The target is a NUDIX domain-containing protein from Flavobacteriia.

Target sequence: MYKVFYNEKPLILTEKPLLTSKSLQFVTISQFAEALDLLRSISVNEVNVYHHNLGKLWAEFQSYFDYLEAAGGLVRNQKDEILFIHRLDKWDLPKGKVEEGETTEIAAVREVEEECGITEVKLKDFITKTYHIYFQENLKLKATFWYNMSYDGNEELIPQEDEGIGRAEWKRKTDLSEIMTNTYENIKIVLEASGF

Starting nanobody, numbered sequentially along the chain: QVQLVESGGGLVQTGDSLRLSCAASGRTFFLDEMGWFRQAPGKERELVAAINLKSGSTYYADFAKGRFTISRDNAKNMLYLRMSSLKPEDTAVYYCAARSYGAGSSSSDDDWYWGQGTQVTVSS

Backbone model:
């Protein structure tokens, strides 16, 4: 199944209907338009769209949007602290758009290093993909590829201010409960997939 | 990651009421849905009732409507199934189940965590 966030509310794509959600059977792209409209309502917190062929459903869904890729990282230092950024009044993980001709692995390390002002960040294993929808000139679907990373240096963190990043900080595992109160739903997914 | 332990099963008579309990522990913060399933001898496992942990919305199978009530206590991490007007056809092993809707995963696998089950036997 696919979980896609629109205004921090999940749109969930499945083979079978989620019986505890508002569920729409996919027939045409009109169900995608209806799902997004329902999620704009204050009274609707979740929408499910289902089709017996999930691969077809996902392909049709991607085609409905301007699809783009981003990459980012969950970076651990030698103290087992996690690198967080603070942007738009929320905690986030460092990430950015994949550039033309760039792999998601290369983009993930580059964006971490650029956004936090550090070097020699080491790529580790893939964590997961996350998806969110936003409007910028048109409807966009962003897929973000997340990687585990390690950092063995001692450089001072320098947040990338021209990207709107006001803070970059090493956070202990004991700080995660506070971070969870003021972060994006996709960041919670990355943390869950990483075993937090 | 998530451990589910059912209790409250047993032998009862037709028309009796019974309350099943499920204690959830471990990484429960990330769960999206919980439910009760049952499996009678020689039959496939079937959904009895489910609850969305975010919205509180519930679902009941047709055989359960009007007789069974799913509920939860968030403070205690407990899921309940109150069963009334029990029939011999309700005889089954009852399973507590929980899942997270995976983030961007294309996995076709059902990611339910399962309890060990509790036997409910309804005599005529």
């Amino acid at each position: 199944m696919y979980k896609v966030f629109y205004n921090e509310k999940p749109l969930i794509l499945t083979e079978k209907p989620l019986l505890t959600s508002k569920s729409l059977q996919f027939v045409t792209i009109s169900q995608f338009a209806e799902a997004l409209d329902l999620l704009r309502s204050i009274s609707v917190n979740e929408v499910n769209v289902y089709h017996h062929n999930l691969g077809k459903l996902w392909a049709e869904f991607q085609s409905y949007f301007d699809y783009l890729e981003a990459a980012g990282g969950l970076v651990r230092n030698q103290k087992d602290e996690i690198l967080f950024i603070h942007r738009l009044d929320k905690w986030d993980l460092p990430k950015g758009k994949v550039e033309e001709g760039e792999t998601t692995e290369i983009a993930a390390v580059r964006e971490v290093e650029e956004e936090c002002g550090i070097t020699e960040v080491k790529l580790k294993d893939f964590i997961t993909k996350t998806y969110h929808i936003y409007f910028q000139e048109n409807l966009k679907l962003k897929a973000t590829f997340w990687y585990n990373m390690s950092y063995d240096g001692n450089e001072e963190l320098i947040p990338q201010e021209d990207e709107g990043i006001g803070r970059a900080e090493w956070k202990r595992k004991t700080d995660l409960s506070e971070i969870m109160t003021n972060t994006y739903e996709n960041i919670k997914i990355v943390l869950e997939a990483s075993g937090f | 990651q998530v451990q589910l332990v059912e209790s409250g099963g047993g032998l009862v008579q037709t028309g009796d009421s019974l309350r099943l309990s499920c204690a959830a522990s471990g990484r429960t913060f990330f769960l999206d849905e919980m439910g009760w399933f049952r499996q009678a001898p020689g039959k496939e496992r079937e959904l009895v009732a489910a609850i969305n942990l975010k919205s509180g919305s519930t679902y009941y199978a047709d055989f359960a409507k009007g007789r069974f009530t799913i509920s939860r206590d968030n403070a205690k991490n407990m899921l309940y199934l109150r069963m009334s007007s029990l029939k011999p056809e309700d005889t089954a092993v009852y399973y507590c189940a929980a899942r997270s809707y995976g983030a961007g995963s294309s996995s076709s696998d059902d990611d339910w965590y399962w309890g060990q089950g509790t036997q409910v036997t309804v005599s005529s």

All structures and effects are computed predictions, and none is confirmed by experiment.

The first design combines S55L and S57R in CDR2 with A103K in CDR3. Both serines only graze target T20, while A103 lies against target I189 and hydrogen-bonds through its backbone to target T128. The set is predicted to enhance affinity and becomes the reference. L55 now meets target E46, and R57 rests on target T20 and S21, bonding to the latter's backbone. K103 makes little contact, so the longer CDR2 side chains may supply the gain, although no replacement is isolated.

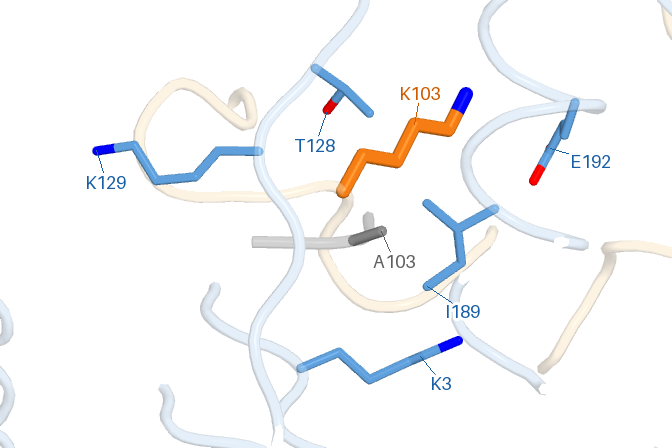
A103K near target T128, I189 and E192, with the old side chain gray, the new one orange and target residues blue. Only one of the repeated predictions is pictured each time, with dashes for its possible hydrogen bonds; the description keeps to bonds found in a majority of the models.

F29Y and R99I alter a ring that rests on target M180 and K188 and an arginine that brushes target M1 and L18. Built from the reference, this variant is predicted to be by far the weaker binder. It has no reliable pose. A hydroxyl may be unwelcome beside the methionine, but R99I could equally be responsible.

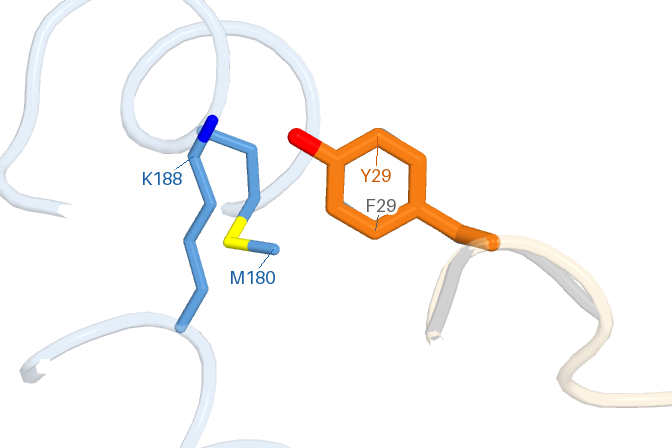
F29Y laid onto the reference pose beside target M180 and K188.

D32N and Y59K change an aspartate salt-bridged to target K3 and a tyrosine lying on target L19. In silico, the pair should lower affinity sharply. K59 still reaches the leucine, but N32 has no lasting contact, and binder Y101 loses its backbone bond to target K3. The missing charge pair is a plausible cause, though not separable from Y59K.

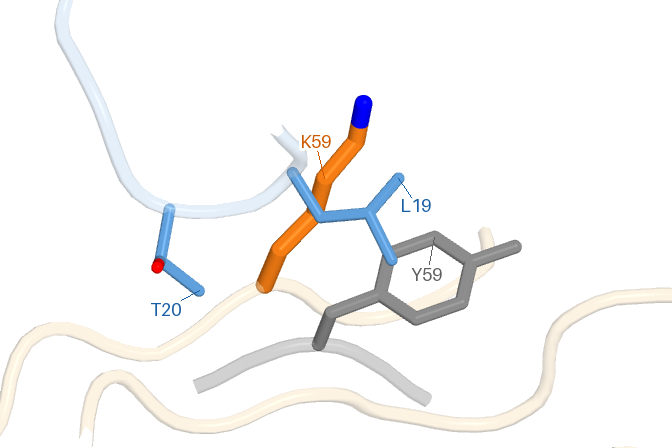
Y59K beside target L19 and T20.

F30N replaces a ring contacting target M180, K188 and E192, while G102Q adds a side chain at the edge of target M1 and K3. With both included, the binder is expected to fall far short of the reference. Its placement is uncertain; lost nonpolar surface or crowding in CDR3 could be the reason.

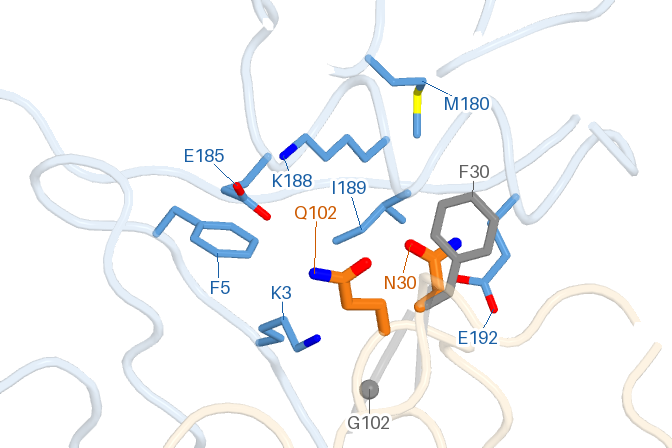
F30N and G102Q laid onto the reference pose near target K3, M180, K188 and E192.

The next design carries R57S, G102E and G104S. R57 engages target T20 and S21, and the glycines between them skim target M1, K3, K129 and Y131. The predicted effect is strongly affinity-reducing. No dependable complex emerges. Serine 57 is compatible with the starting pose, which casts suspicion on the glycine replacements.

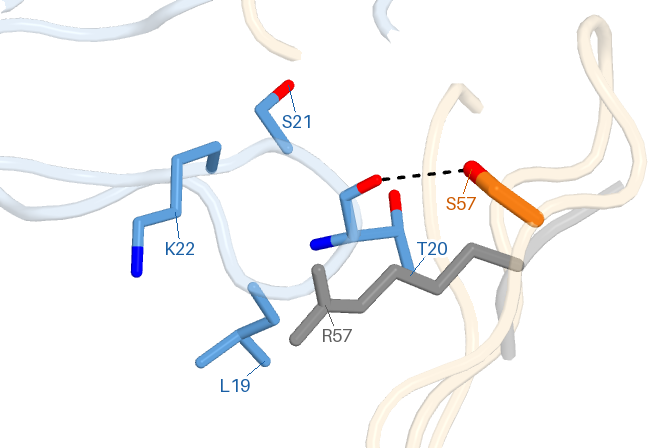
R57S beside target L19, T20, S21 and K22.

R99Y and Y101W both fall in CDR3. R99 is peripheral, whereas Y101 nestles against target M1, I12 and L18 and hydrogen-bonds to target K3 and T20. This variant is modelled as a much weaker binder than the reference. It cannot be placed with confidence, perhaps because tryptophan is too large for the tyrosine's site.

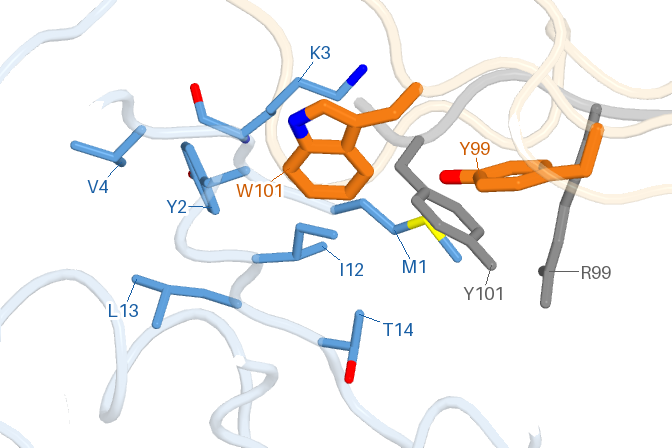
Y101W and R99Y laid onto the reference pose near target M1, K3 and I12.

L55R alone replaces the leucine that lies against target E46. In silico, it should reduce affinity greatly. No trustworthy pose is available to explain this, but a nearby glutamate evidently does not guarantee a benefit from arginine.

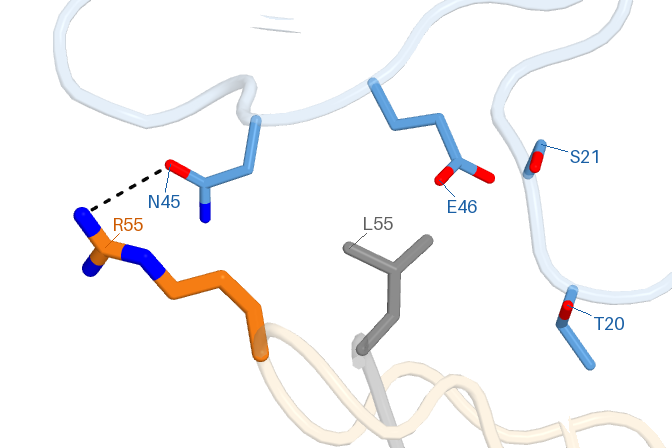
L55R near target T20, S21, N45 and E46.

R27M changes a CDR1 arginine that lies along target E192, G195 and F196 and bonds to the backbone of E192 and F196. With this replacement, the binder is expected to outbind the reference, and the design takes over that role. M27 settles against target L176 and F196, a nonpolar pair that probably suits methionine better than a charged group. Binder Q1 gains a backbone bond with target F196, and binder S100 and K103 engage target E192, although binder Y101 loses its bond to target K3.

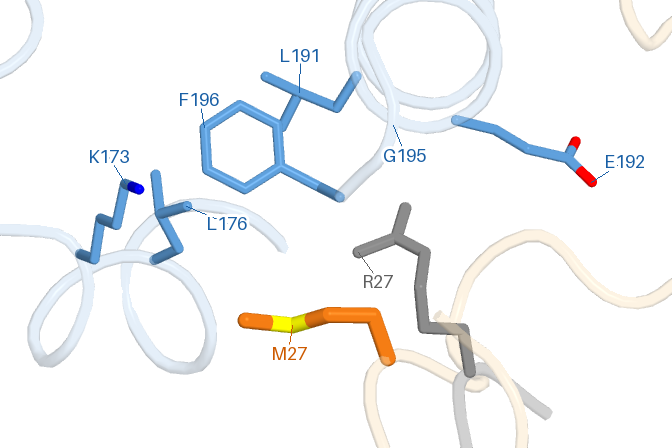
R27M near target L176, E192, G195 and F196.

F29R and Y59D put charges in place of two rings, the first on target M180, K188 and L191 and the second on target L19. The pair is computed to be strongly affinity-reducing. The pose is unresolved, consistent with charged groups fitting poorly on largely nonpolar surfaces.

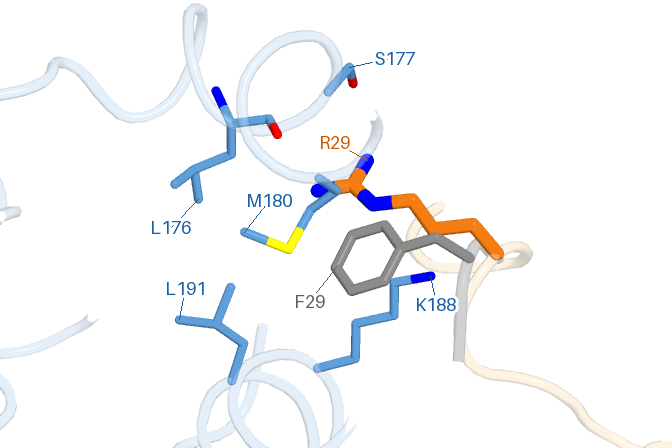
F29R laid onto the reference pose near target M180, K188 and L191.

L55R is next made in the M27 background, where the leucine touches target N45 and E46. Compared with the reference, this variant is the weaker predicted binder. R55 keeps the contact with target N45 but loses E46 and forms no salt bridge. Leucine probably fits this surface better.

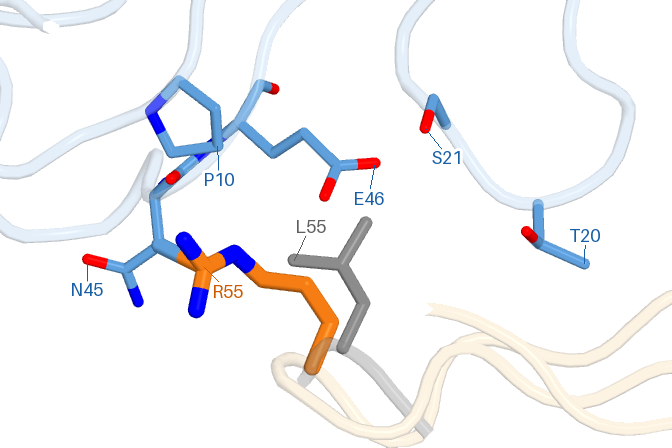
L55R near target P10, T20, N45 and E46.

M27F, Y101L and K103H are introduced together. M27 contacts target L176 and F196, Y101 contacts target M1, I12, L18 and T20, and K103 leans on target E192. By computation, affinity should drop steeply. Without a credible pose the cause stays open, though leucine would supply neither the ring nor the hydroxyl of Y101.

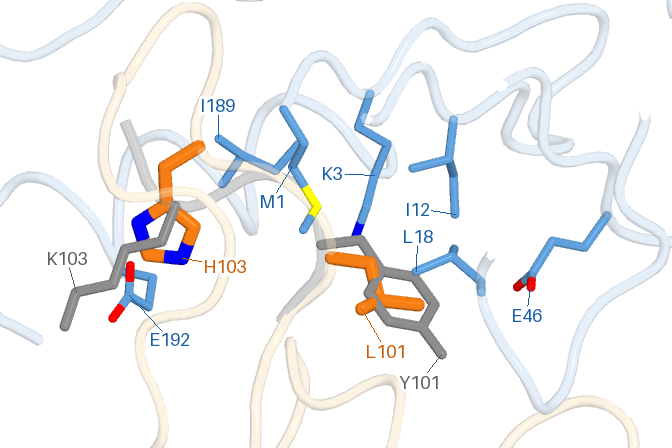
Y101L and K103H near target M1, I12, L18 and E192.

G102D and D109E alter a glycine that grazes target K3 and I189 and an aspartate that touches target M1 near target E15. As long as both are present, the binder is expected to underperform the reference badly. D102 reaches target K3 and I189 but sits near the like charge of target E192. E109 holds no steady contact, and binder F29 leaves target M180 and K188. Repulsion and lost packing may outweigh new backbone bonds to target M1.

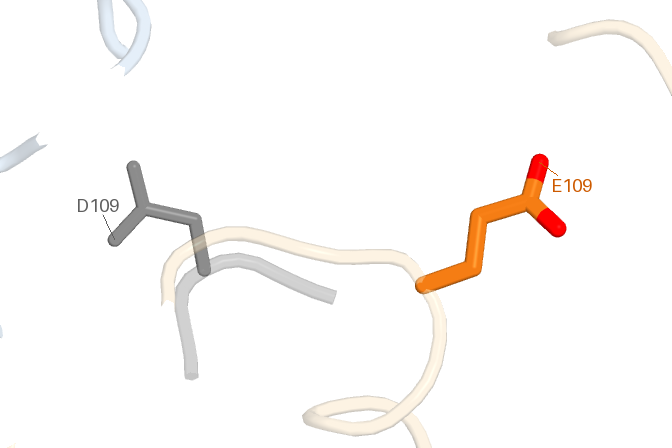
D109E with the old binder laid onto the new pose and no target residue close enough to draw.

N52Y replaces a CDR2 asparagine that hydrogen-bonds to target E46 and the backbone of target T20. The prediction classes it as strongly affinity-reducing. No firm pose results, probably because a bulky ring cannot reproduce the small amide's bonding geometry.

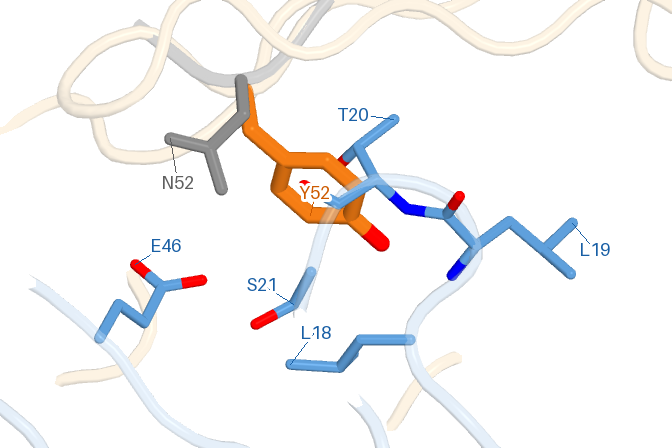
N52Y laid onto the reference pose near target T20 and E46.

F29S and F30L shrink adjacent rings, one on target M180, K188 and L191 and the other on target E192. The variant is predicted to bind far more weakly than the reference. L30 contacts target K188 and E192, but S29 scarcely reaches target M180. The pose shifts and CDR3 loses contacts with target T20 and E192, suggesting that one or both rings help orient the binder.

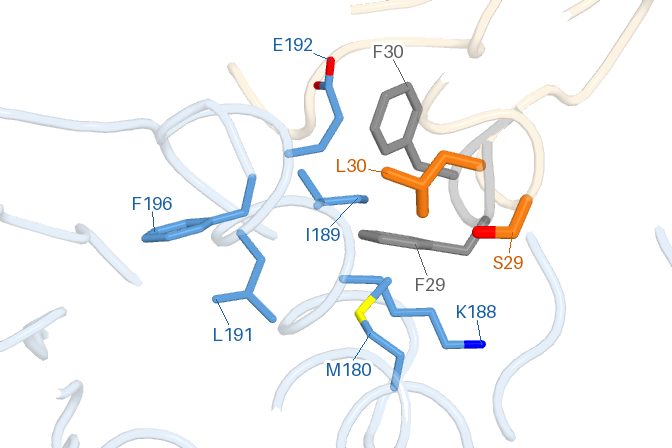
F30L and F29S near target M180, K188, L191 and E192.

L55R is now paired with G104N. The leucine touches target N45 and E46, and the glycine only brushes target T128. In silico, the pair should raise affinity, and this design becomes the reference. N104 lies against target Y2 and Y131 and hydrogen-bonds to the backbone of target M1, K3 and K129, while R55 touches only target N45. Because L55R alone is unfavorable in the same background, the gain most likely comes from the asparagine linking two target strands.

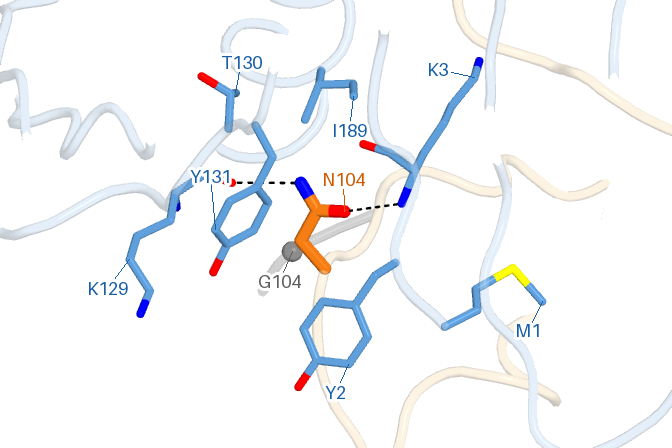
G104N near target M1, Y2, K3, K129 and Y131, with the old binder laid onto the new pose.

Y59I exchanges the ring on target L19 for a branched aliphatic side chain. With it, the binder is expected to trail the reference by a wide margin. The complex is poorly defined, which suggests that hydrophobicity alone is insufficient and that tyrosine's shape or reach matters.

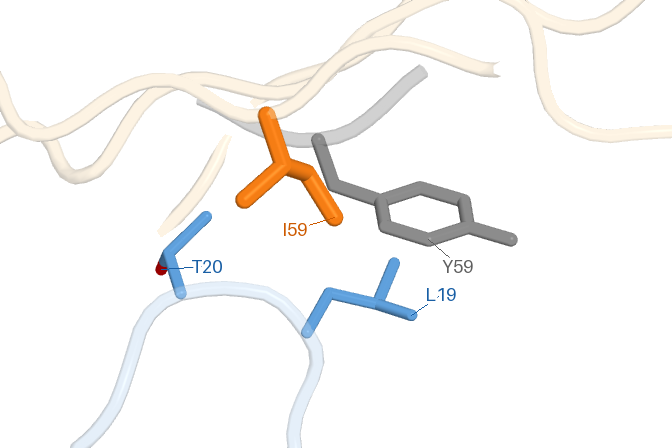
Y59I beside target L19 and T20.

Y101Q, N104Y and S108E all lie in CDR3. Y101 covers target M1, K3, I12 and L18, N104 bridges the strands carrying target K3 and K129, and S108 has no stable contact. Together they are predicted to be strongly affinity-reducing. No reliable pose remains, plausibly because two well-connected side chains are lost at once.

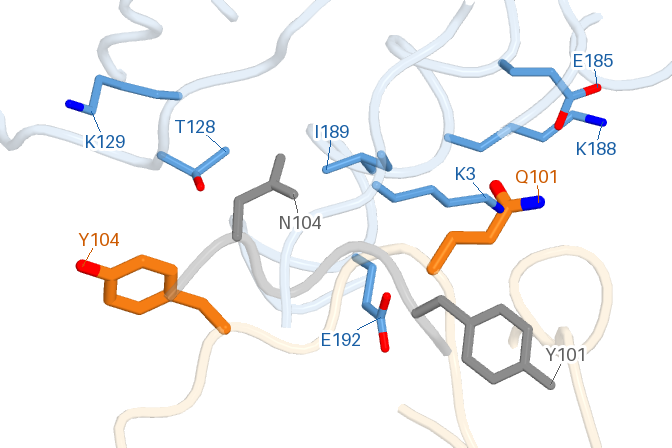
N104Y and Y101Q laid onto the reference pose near target K3, T128, K129 and I189.

The best design carries R27M, S55R, S57R, A103K and G104N. Its interface is modelled with confidence, and it is predicted to bind far better than the starting nanobody.

Final sequence: QVQLVESGGGLVQTGDSLRLSCAASGMTFFLDEMGWFRQAPGKERELVAAINLKRGRTYYADFAKGRFTISRDNAKNMLYLRMSSLKPEDTAVYYCAARSYGKNSSSSDDDWYWGQGTQVTVSS

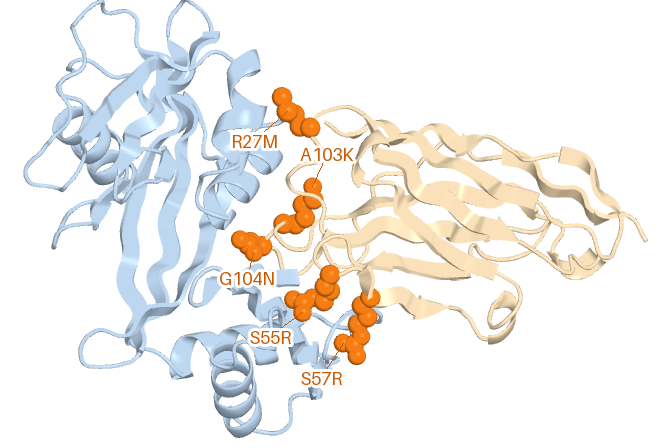
The final complex, with the target pale blue, the binder pale orange and side chains that differ from the start as orange spheres.

The predictions favor a nonpolar CDR1 against the target's C-terminal region, with methionine at binder position 27 on target F196 and phenylalanines at 29 and 30 along target M180, K188, L191 and E192. In CDR2 they favor a small amide at 52 for target T20 and E46, and tyrosine at 59 for target L19. Arginine at 57 adds contact with target T20 and S21. At 55, leucine outperforms arginine in direct comparisons, even though the best design carries arginine.

In CDR3, the favored residues are tyrosine at 101 against target M1, I12 and L18, and asparagine at 104 for the target's strand backbones. The best model also pairs binder D32 with target K3 and binder K103 with target E192, though neither salt bridge is tested alone. The predictions argue against a bulky ring at 52 and against isoleucine at 59. On the weaker evidence of combined replacements, they also discourage altering the rings at 29, 30 and 101, neutralizing D32, or giving G102 an acidic or amide side chain.